# A two-helix minibinder against a DUF3168 domain-containing protein

The starting design was a 66-residue minibinder with two helices, and it had no reliably predicted position on its target, a DUF3168 domain-containing protein from Hyphomicrobiales. All structures and outcomes here were computed, and none was tested by experiment.

Target sequence: MASPSRELVLCARDRLLKAATITALVGNRVWYRAPENAEFPHIANFDTFGIRDDATCVTGEEITLNIHVWTRGGMDPLQDARSIAFEVGRALHGFPLALPSNQLVTLDHRGDRVFYDRDDLTGHGVVEFRAIVQSNA

Starting binder sequence: NNETESGEDMAALARVEAQLERLLRWLQRQLRQAIAEGASRRKIDYIEFPIRESHKMLMRVRRLMQ

Structure prediction before any mutation:
């Protein structure tokens, strides 16, 4: 019913909200889009890209998923972002997300980038995943 | 707090297990048909890859259900 990308994003967010190591770091601040006055730290912006034609992968799609982490304050916002990015990677890598109408075949953590945003105050992490999702069997 | 690990989590895992088992049976039929028809190595590889990955995911689901 819903697109593989849509289901992947919904279930990935739900998983993060249920992972104790994540909620210890960001509470329930895991959003599709951060509110205007978002408190830090938070996780937001679930971006997807790279959908494959079913003809080249039996009945599946390859999706790149990027999840963003934002930190500010404290002694070292950059290291805070790195720590949260690491835990996001661990929470999702290989996890069997129960998609409503599609089947997750793989979910692999591909890497992280951590840097300061243009304001030189906000730590920013980007956690990349590769997923293969089959739509029918 | 994380209070949703009860029977709902087990039910979700059981559903995923059943779905993966069905997918694997379907993929295995596709592989047998492709072999019988003399399909290219490339086509065989396209079917074998999701078989291997689905089996790995199925094993992970079963471990989580223990």
């Amino acid at each position: 019913m819903a697109s593989p990308s849509r289901e992947l994003v919904l279930c990935a967010r739900d998983r993060l909200l249920k992972a104790a190591t994540i909620t210890a770091l960001v509470g329930n601040r895991v959003w599709y889009r951060a509110p205007e006055n978002a408190e830090f730290p938070h996780i937001a912006n679930f971006d997807t890209f790279g959908i494959r034609d079913d003809a080249t992968c039996v009945t599946g799609e390859e999706i790149t998923l990027n999840i963003h982490v934002w930190t500010r304050g404290g002694m070292d916002p950059l290291q805070d972002a790195r720590s949260i990015a690491f835990e996001v990677g661990r929470a999702l890598h290989g996890f069997p997300l129960a998609l409503p109408s599609n089947q997750l075949v793989t979910l692999d953590h591909r890497g992280d980038r951590v840097f300061y945003d243009r304001d030189d105050l906000t730590g920013h992490g980007v956690v990349e995943f590769r997923a293969i999702v089959q739509s029918n069997a | 707090n994380n209070e949703t690990e009860s029977g709902e989590d087990m039910a979700a895992l059981a559903r995923v297990e059943a779905q993966l088992e069905r997918l694997l049976r379907w993929l295995q039929r596709q592989l047998r048909q492709a072999i019988a028809e003399g399909a290219s190595r490339r086509k065989i590889d396209y079917i074998e890859f999701p078989i291997r990955e689905s089996h790995k995911m199925l094993m992970r689901v079963r471990r989580l259900m223990q």

Each variant was made by mutating the current lead, the best binder so far, and replaced it only if it ranked higher.

## Glutamate 5 to phenylalanine

Introduced into the starting design, glutamate 5 to phenylalanine produced a predicted loss in binding. Neither version of this loop gave a settled complex, so no contact explained the loss.

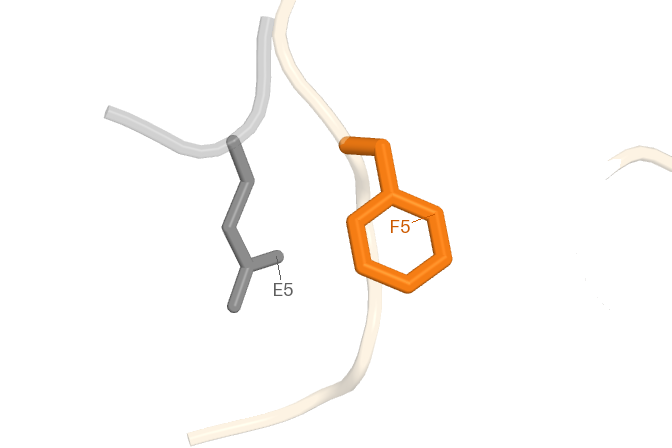
Glutamate 5 to phenylalanine, overlaid in the variant's pose, with the old side chain gray and the new orange; target residues, blue in close-ups, were too distant to draw. The close-ups each come from a single predicted structure, whose polar contacts are dashed; the text goes by what most predictions agree on, which may be fewer bonds.

## Arginine 15 to tyrosine

The arginine 15 to tyrosine variant, altered in the first helix, was predicted to bind less strongly. Its placement remained too uncertain to suggest a cause.

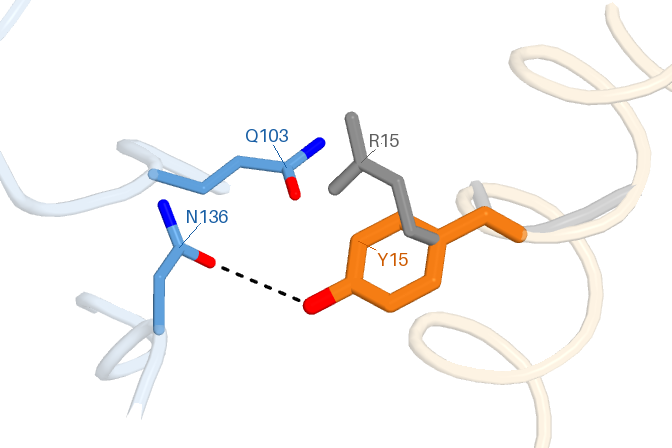
Arginine 15 to tyrosine in the variant's pose, with target Gln103 and Asn136.

## Tryptophan 26 to methionine and glutamate 53 to glutamine

For tryptophan 26 to methionine with glutamate 53 to glutamine, binding was expected to be weaker. One mutation fell in each helix, their effects could not be separated, and no dependable interface emerged.

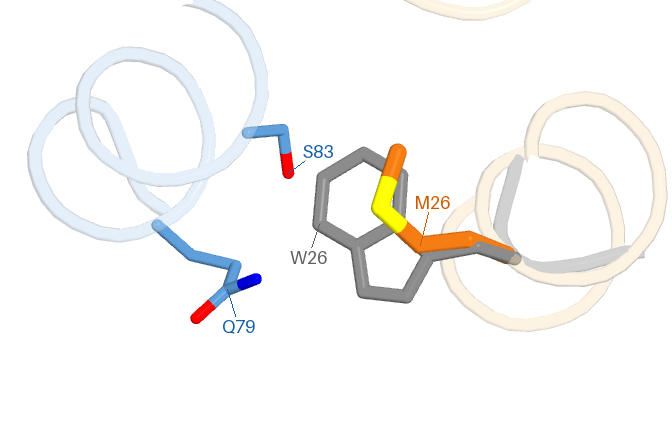
Tryptophan 26 to methionine in the variant's pose, with target Gln79 and Ser83.

## Arginine 60 to glutamine

With arginine 60 to glutamine, the binder's modelled grip worsened. The second helix lost a positive charge, but there was no trustworthy pose in which to trace the consequences.

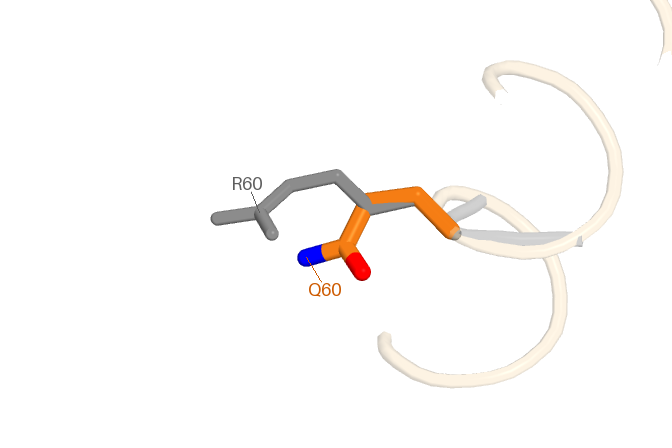
Arginine 60 to glutamine in the variant's pose, with no target residue near enough to draw.

## Tryptophan 26 to arginine

Carrying tryptophan 26 to arginine, the binder was predicted to bind more readily and became the current lead. It now adopted a defined pose, although Arg26 made no consistent target contact. Exchanging a large aromatic group for a charged, water-compatible one may have disfavored competing arrangements, which hydrophobic methionine would not have done.

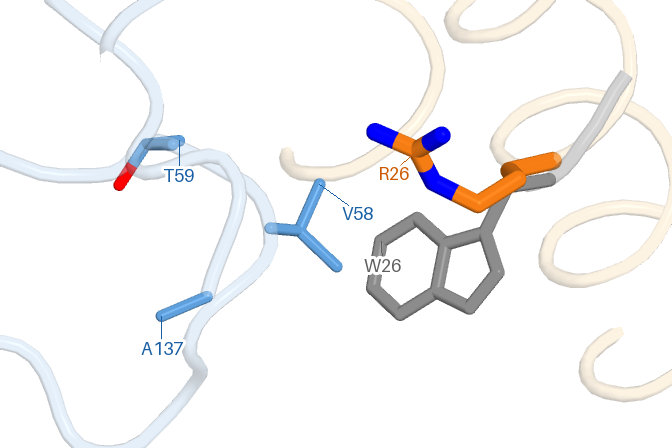
Tryptophan 26 to arginine, with target Val58, Thr59 and Ala137.

## Tyrosine 46 to arginine

Tyrosine 46 to arginine appeared to impair predicted binding. From the second helix, Tyr46 had rested against Thr56 and Thr59 in a target loop, and with arginine the pose became uncertain. In this lead, the ring may have supplied a broad surface for the threonine methyl groups.

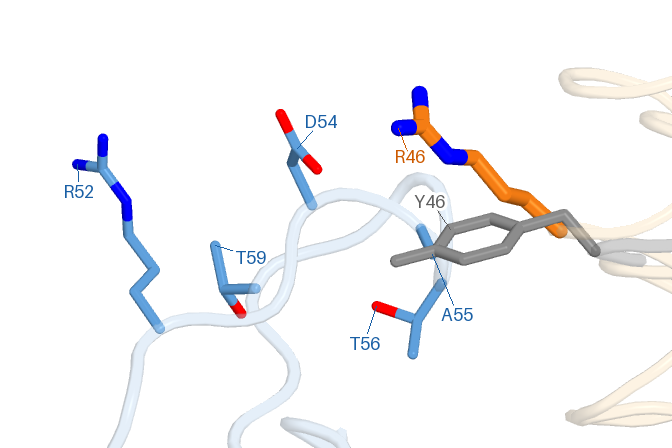
Tyrosine 46 to arginine, with target Arg52, Asp54, Ala55, Thr56 and Thr59.

## Tyrosine 46 to histidine

Introduced into the current lead, tyrosine 46 to histidine produced a computed loss in binding. The pose was again unsettled, suggesting that a smaller, more polar ring could not replace tyrosine against the target's threonines.

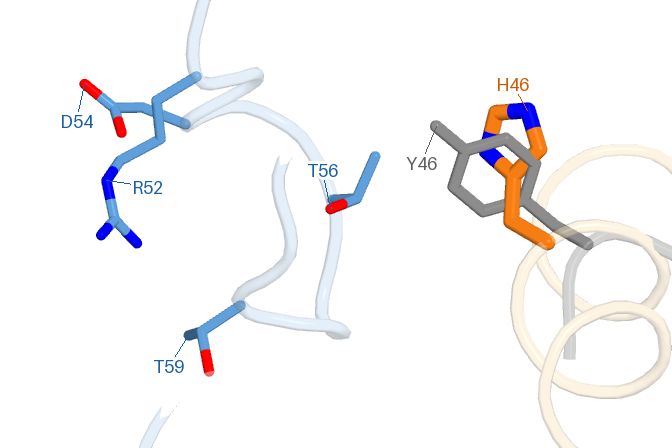
Tyrosine 46 to histidine, with target Arg52, Asp54, Thr56 and Thr59.

## Tyrosine 46 to serine

The tyrosine 46 to serine variant was predicted to bind less strongly and had no clear placement. Serine kept a hydroxyl but probably lacked the reach to cover the same target loop.

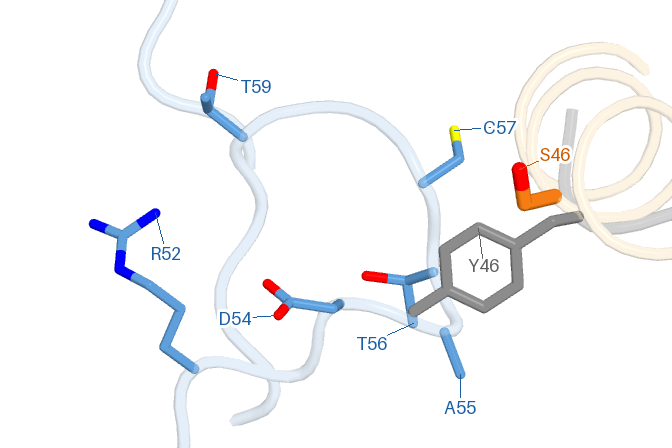
Tyrosine 46 to serine, with target residues including Asp54, Thr56 and Thr59.

## Tyrosine 46 to glutamine

For tyrosine 46 to glutamine, binding was expected to be far weaker than the current lead's. The defined pose vanished, consistent with losing the ring's packing, though the contacts did not explain why this drop was so steep.

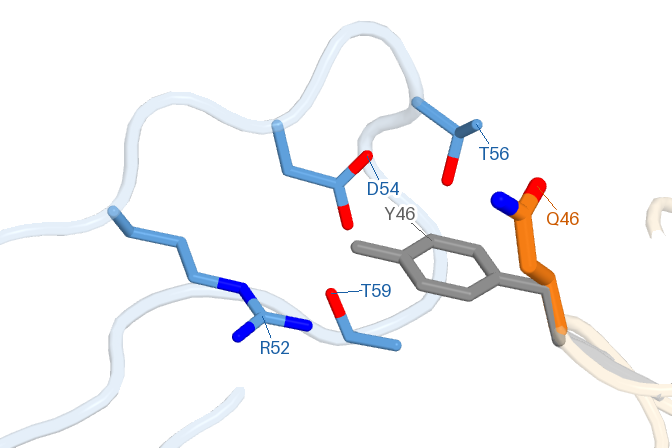
Tyrosine 46 to glutamine on the earlier pose, with target Arg52, Asp54, Thr56 and Thr59.

## Methionine 57 to tryptophan and arginine 60 to alanine

With methionine 57 to tryptophan and arginine 60 to alanine, the modelled grip was far worse and the pose unreliable. In the second helix, Met57 had nestled among target Gly94, Phe95, Pro96, Leu104 and Thr106. Arg60 had hydrogen-bonded to the target's Gly94 backbone and leaned on Pro96. Rigid tryptophan may have overfilled a site suited to flexible methionine, while alanine could not supply the hydrogen bond. Either or both could have been responsible.

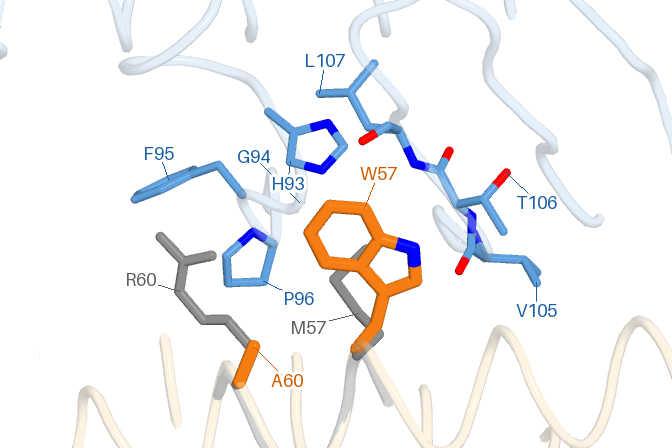
Methionine 57 to tryptophan and arginine 60 to alanine on the earlier pose, with target His93 through Pro96 and Val105 through Leu107.

## Serine 54 to valine

Carrying serine 54 to valine, the binder was predicted to bind about as before, and the mutation was not kept. Both side chains only grazed target Val105 from the second helix. Binder Leu64 gained contact with target Phe95, without net benefit.

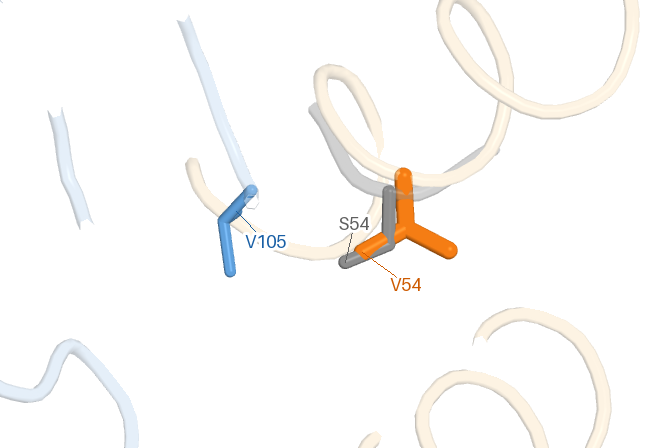
Serine 54 to valine, with target Val105.

## Leucine 23 to glutamine

Leucine 23 to glutamine appeared to impair predicted binding severely. Leu23, in the first helix, had lain against Gln134 on a target strand, and the variant had no settled pose. A polar amide was probably costlier than leucine to shield from water there.

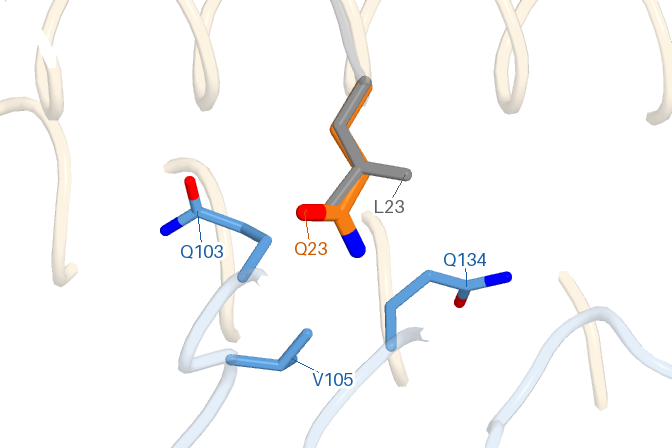
Leucine 23 to glutamine on the earlier pose, with target Gln103, Val105 and Gln134.

## Valine 61 to threonine

Introduced into the current lead, valine 61 to threonine produced a predicted gain in binding and was retained. Threonine, shaped like valine but bearing a hydroxyl, preserved this second-helix contact with target Pro96. Binder Leu64 came against target Phe95, while binder Pro50 left target Thr59 and Arg60 lost its hydrogen bond to target Gly94. The Leu64 contact had also accompanied valine 54 without benefit, so the cause of the gain was unclear.

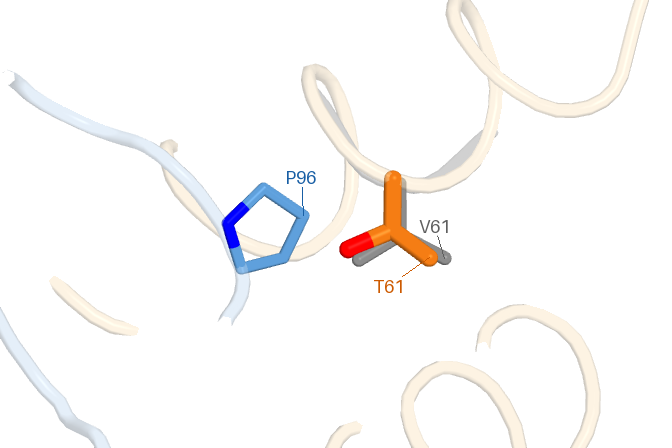
Valine 61 to threonine, with target Pro96.

## Valine 16 to isoleucine and glutamate 53 to leucine

The variant combining valine 16 to isoleucine with glutamate 53 to leucine was predicted to bind far less strongly. Val16, in the first helix, had touched target Ala98, and Glu53 had lain against target Thr106, near the like charge of target Asp108. Although leucine removed that possible repulsion, the pose became uncertain. Crowding by isoleucine or loss of the glutamate's fit may have contributed, but neither mutation was tried alone.

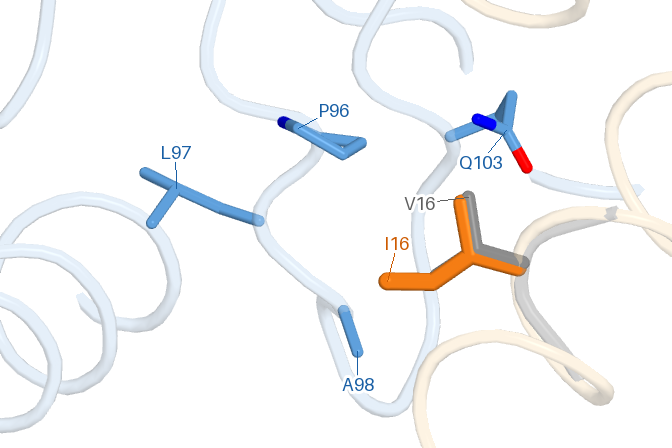
Valine 16 to isoleucine on the earlier pose, with target Pro96, Leu97, Ala98 and Gln103.

## Glutamine 19 to glycine and tyrosine 46 to arginine

For glutamine 19 to glycine with tyrosine 46 to arginine, binding was expected to be stronger, and both were carried forward. In the first helix, Gln19 had brushed target Gln103 and Asn136, whereas glycine brushed only Gln103. Tyr46 by now merely skimmed target Ala55, Thr56 and Val58, and arginine instead hydrogen-bonded to the backbone of target Asp54. Binder Leu23 also settled against target Gln134.

Arginine alone had fared worse earlier, when tyrosine had firmer packing to lose. That difference, or a closer approach permitted by glycine, might explain the reversal, but the gain belonged to the pair.

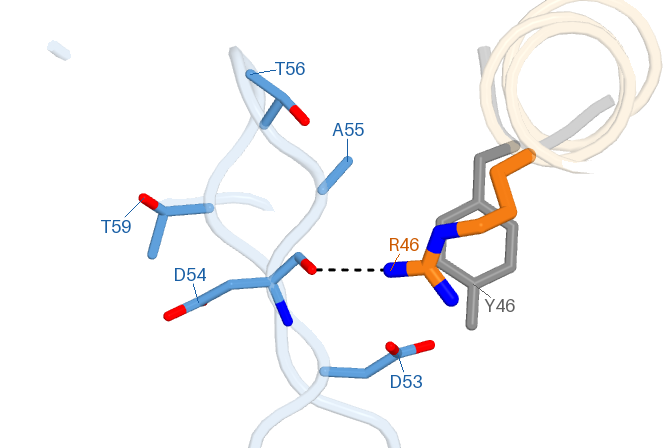
Tyrosine 46 to arginine, with target Asp53 through Thr56 and Thr59.

## Proline 50 to leucine

With proline 50 to leucine, the modelled grip improved, giving a new lead. Proline had grazed target Val105, and leucine also reached lightly to Ile132 and Gln134. Elsewhere, binder Leu23 met target Gln103, Lys43 met target Thr56, and Arg26 hydrogen-bonded to the target's Ser135 backbone, while Arg46 lost its bond to target Asp54. Because proline interrupts helical hydrogen bonding, its removal may have regularized the second helix and reseated the binder.

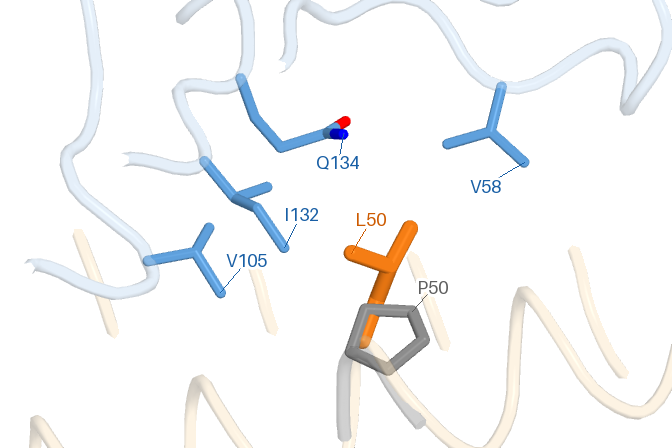
Proline 50 to leucine, with target Val58, Val105, Ile132 and Gln134.

## Glutamate 5 to phenylalanine, revisited

Carrying glutamate 5 to phenylalanine, the binder was now predicted to bind more readily, and the mutation was kept. Glu5 had lacked a steady partner, whereas Phe5 lay against target Phe95, pairing aromatic side chains. Binder Glu3 gained a salt bridge to target Arg15, and Lys43 lost contact with target Thr56. The same mutation had set back the starting design, suggesting that the ring helped only once the helices were positioned.

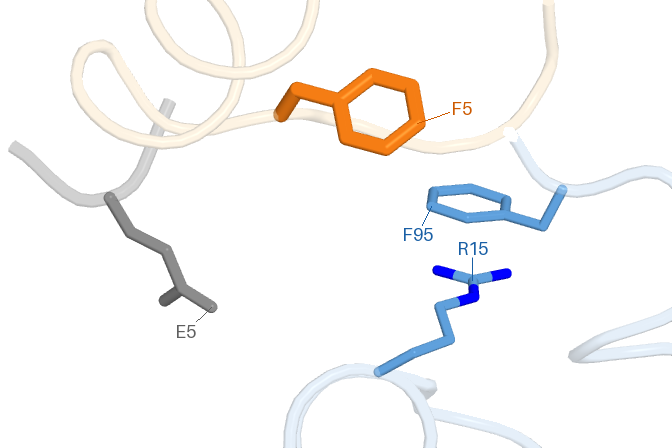
Glutamate 5 to phenylalanine in the variant's pose, with target Arg15 and Phe95.

## The resulting design and the target's preferences

The best design ranked far above the start and had a confidently predicted interface. It carried Phe5, Gly19, Arg26, Arg46, Leu50 and Thr61.

Final binder sequence: NNETFSGEDMAALARVEAGLERLLRRLQRQLRQAIAEGASRRKIDRIEFLIRESHKMLMRTRRLMQ

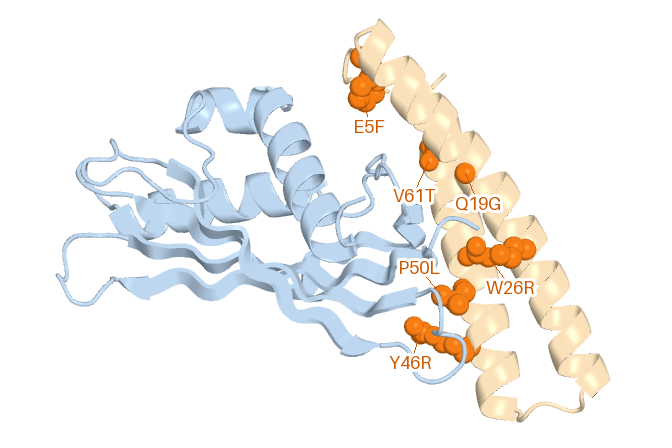
The final complex, with the target pale blue, the binder pale orange and side chains differing from the start as orange spheres.

The predictions favored largely nonpolar cover for the target loop around Phe95 and Pro96. Binder Met57 sat centrally, joined by aromatic Phe5, aliphatic Leu64 and compact Val16 and Thr61, while Arg60 hydrogen-bonded to the backbone of target His93 and Gly94. Along the target's strands, they favored hydrophobic Leu20 against target Gln103, Leu23 against target Gln103 and Gln134, and Phe49 against target Ile132, with Glu53 resting on target Thr106.

Around this packing, the models favored complementary charges. Binder Arg42 formed a salt bridge with target Asp54, and Arg46 ultimately did so with target Asp53 and Glu62. Binder Glu3 and Asp9 paired with target Arg15 and Lys18, respectively, and Arg26 reached the target's Ser135 backbone.

The predictions disfavored binder glutamine at 23, tryptophan at 26 and proline at 50, along with the pairs Trp57 with Ala60 and Ile16 with Leu53. At positions 5 and 46, the preferred side chain depended on the rest of the binder.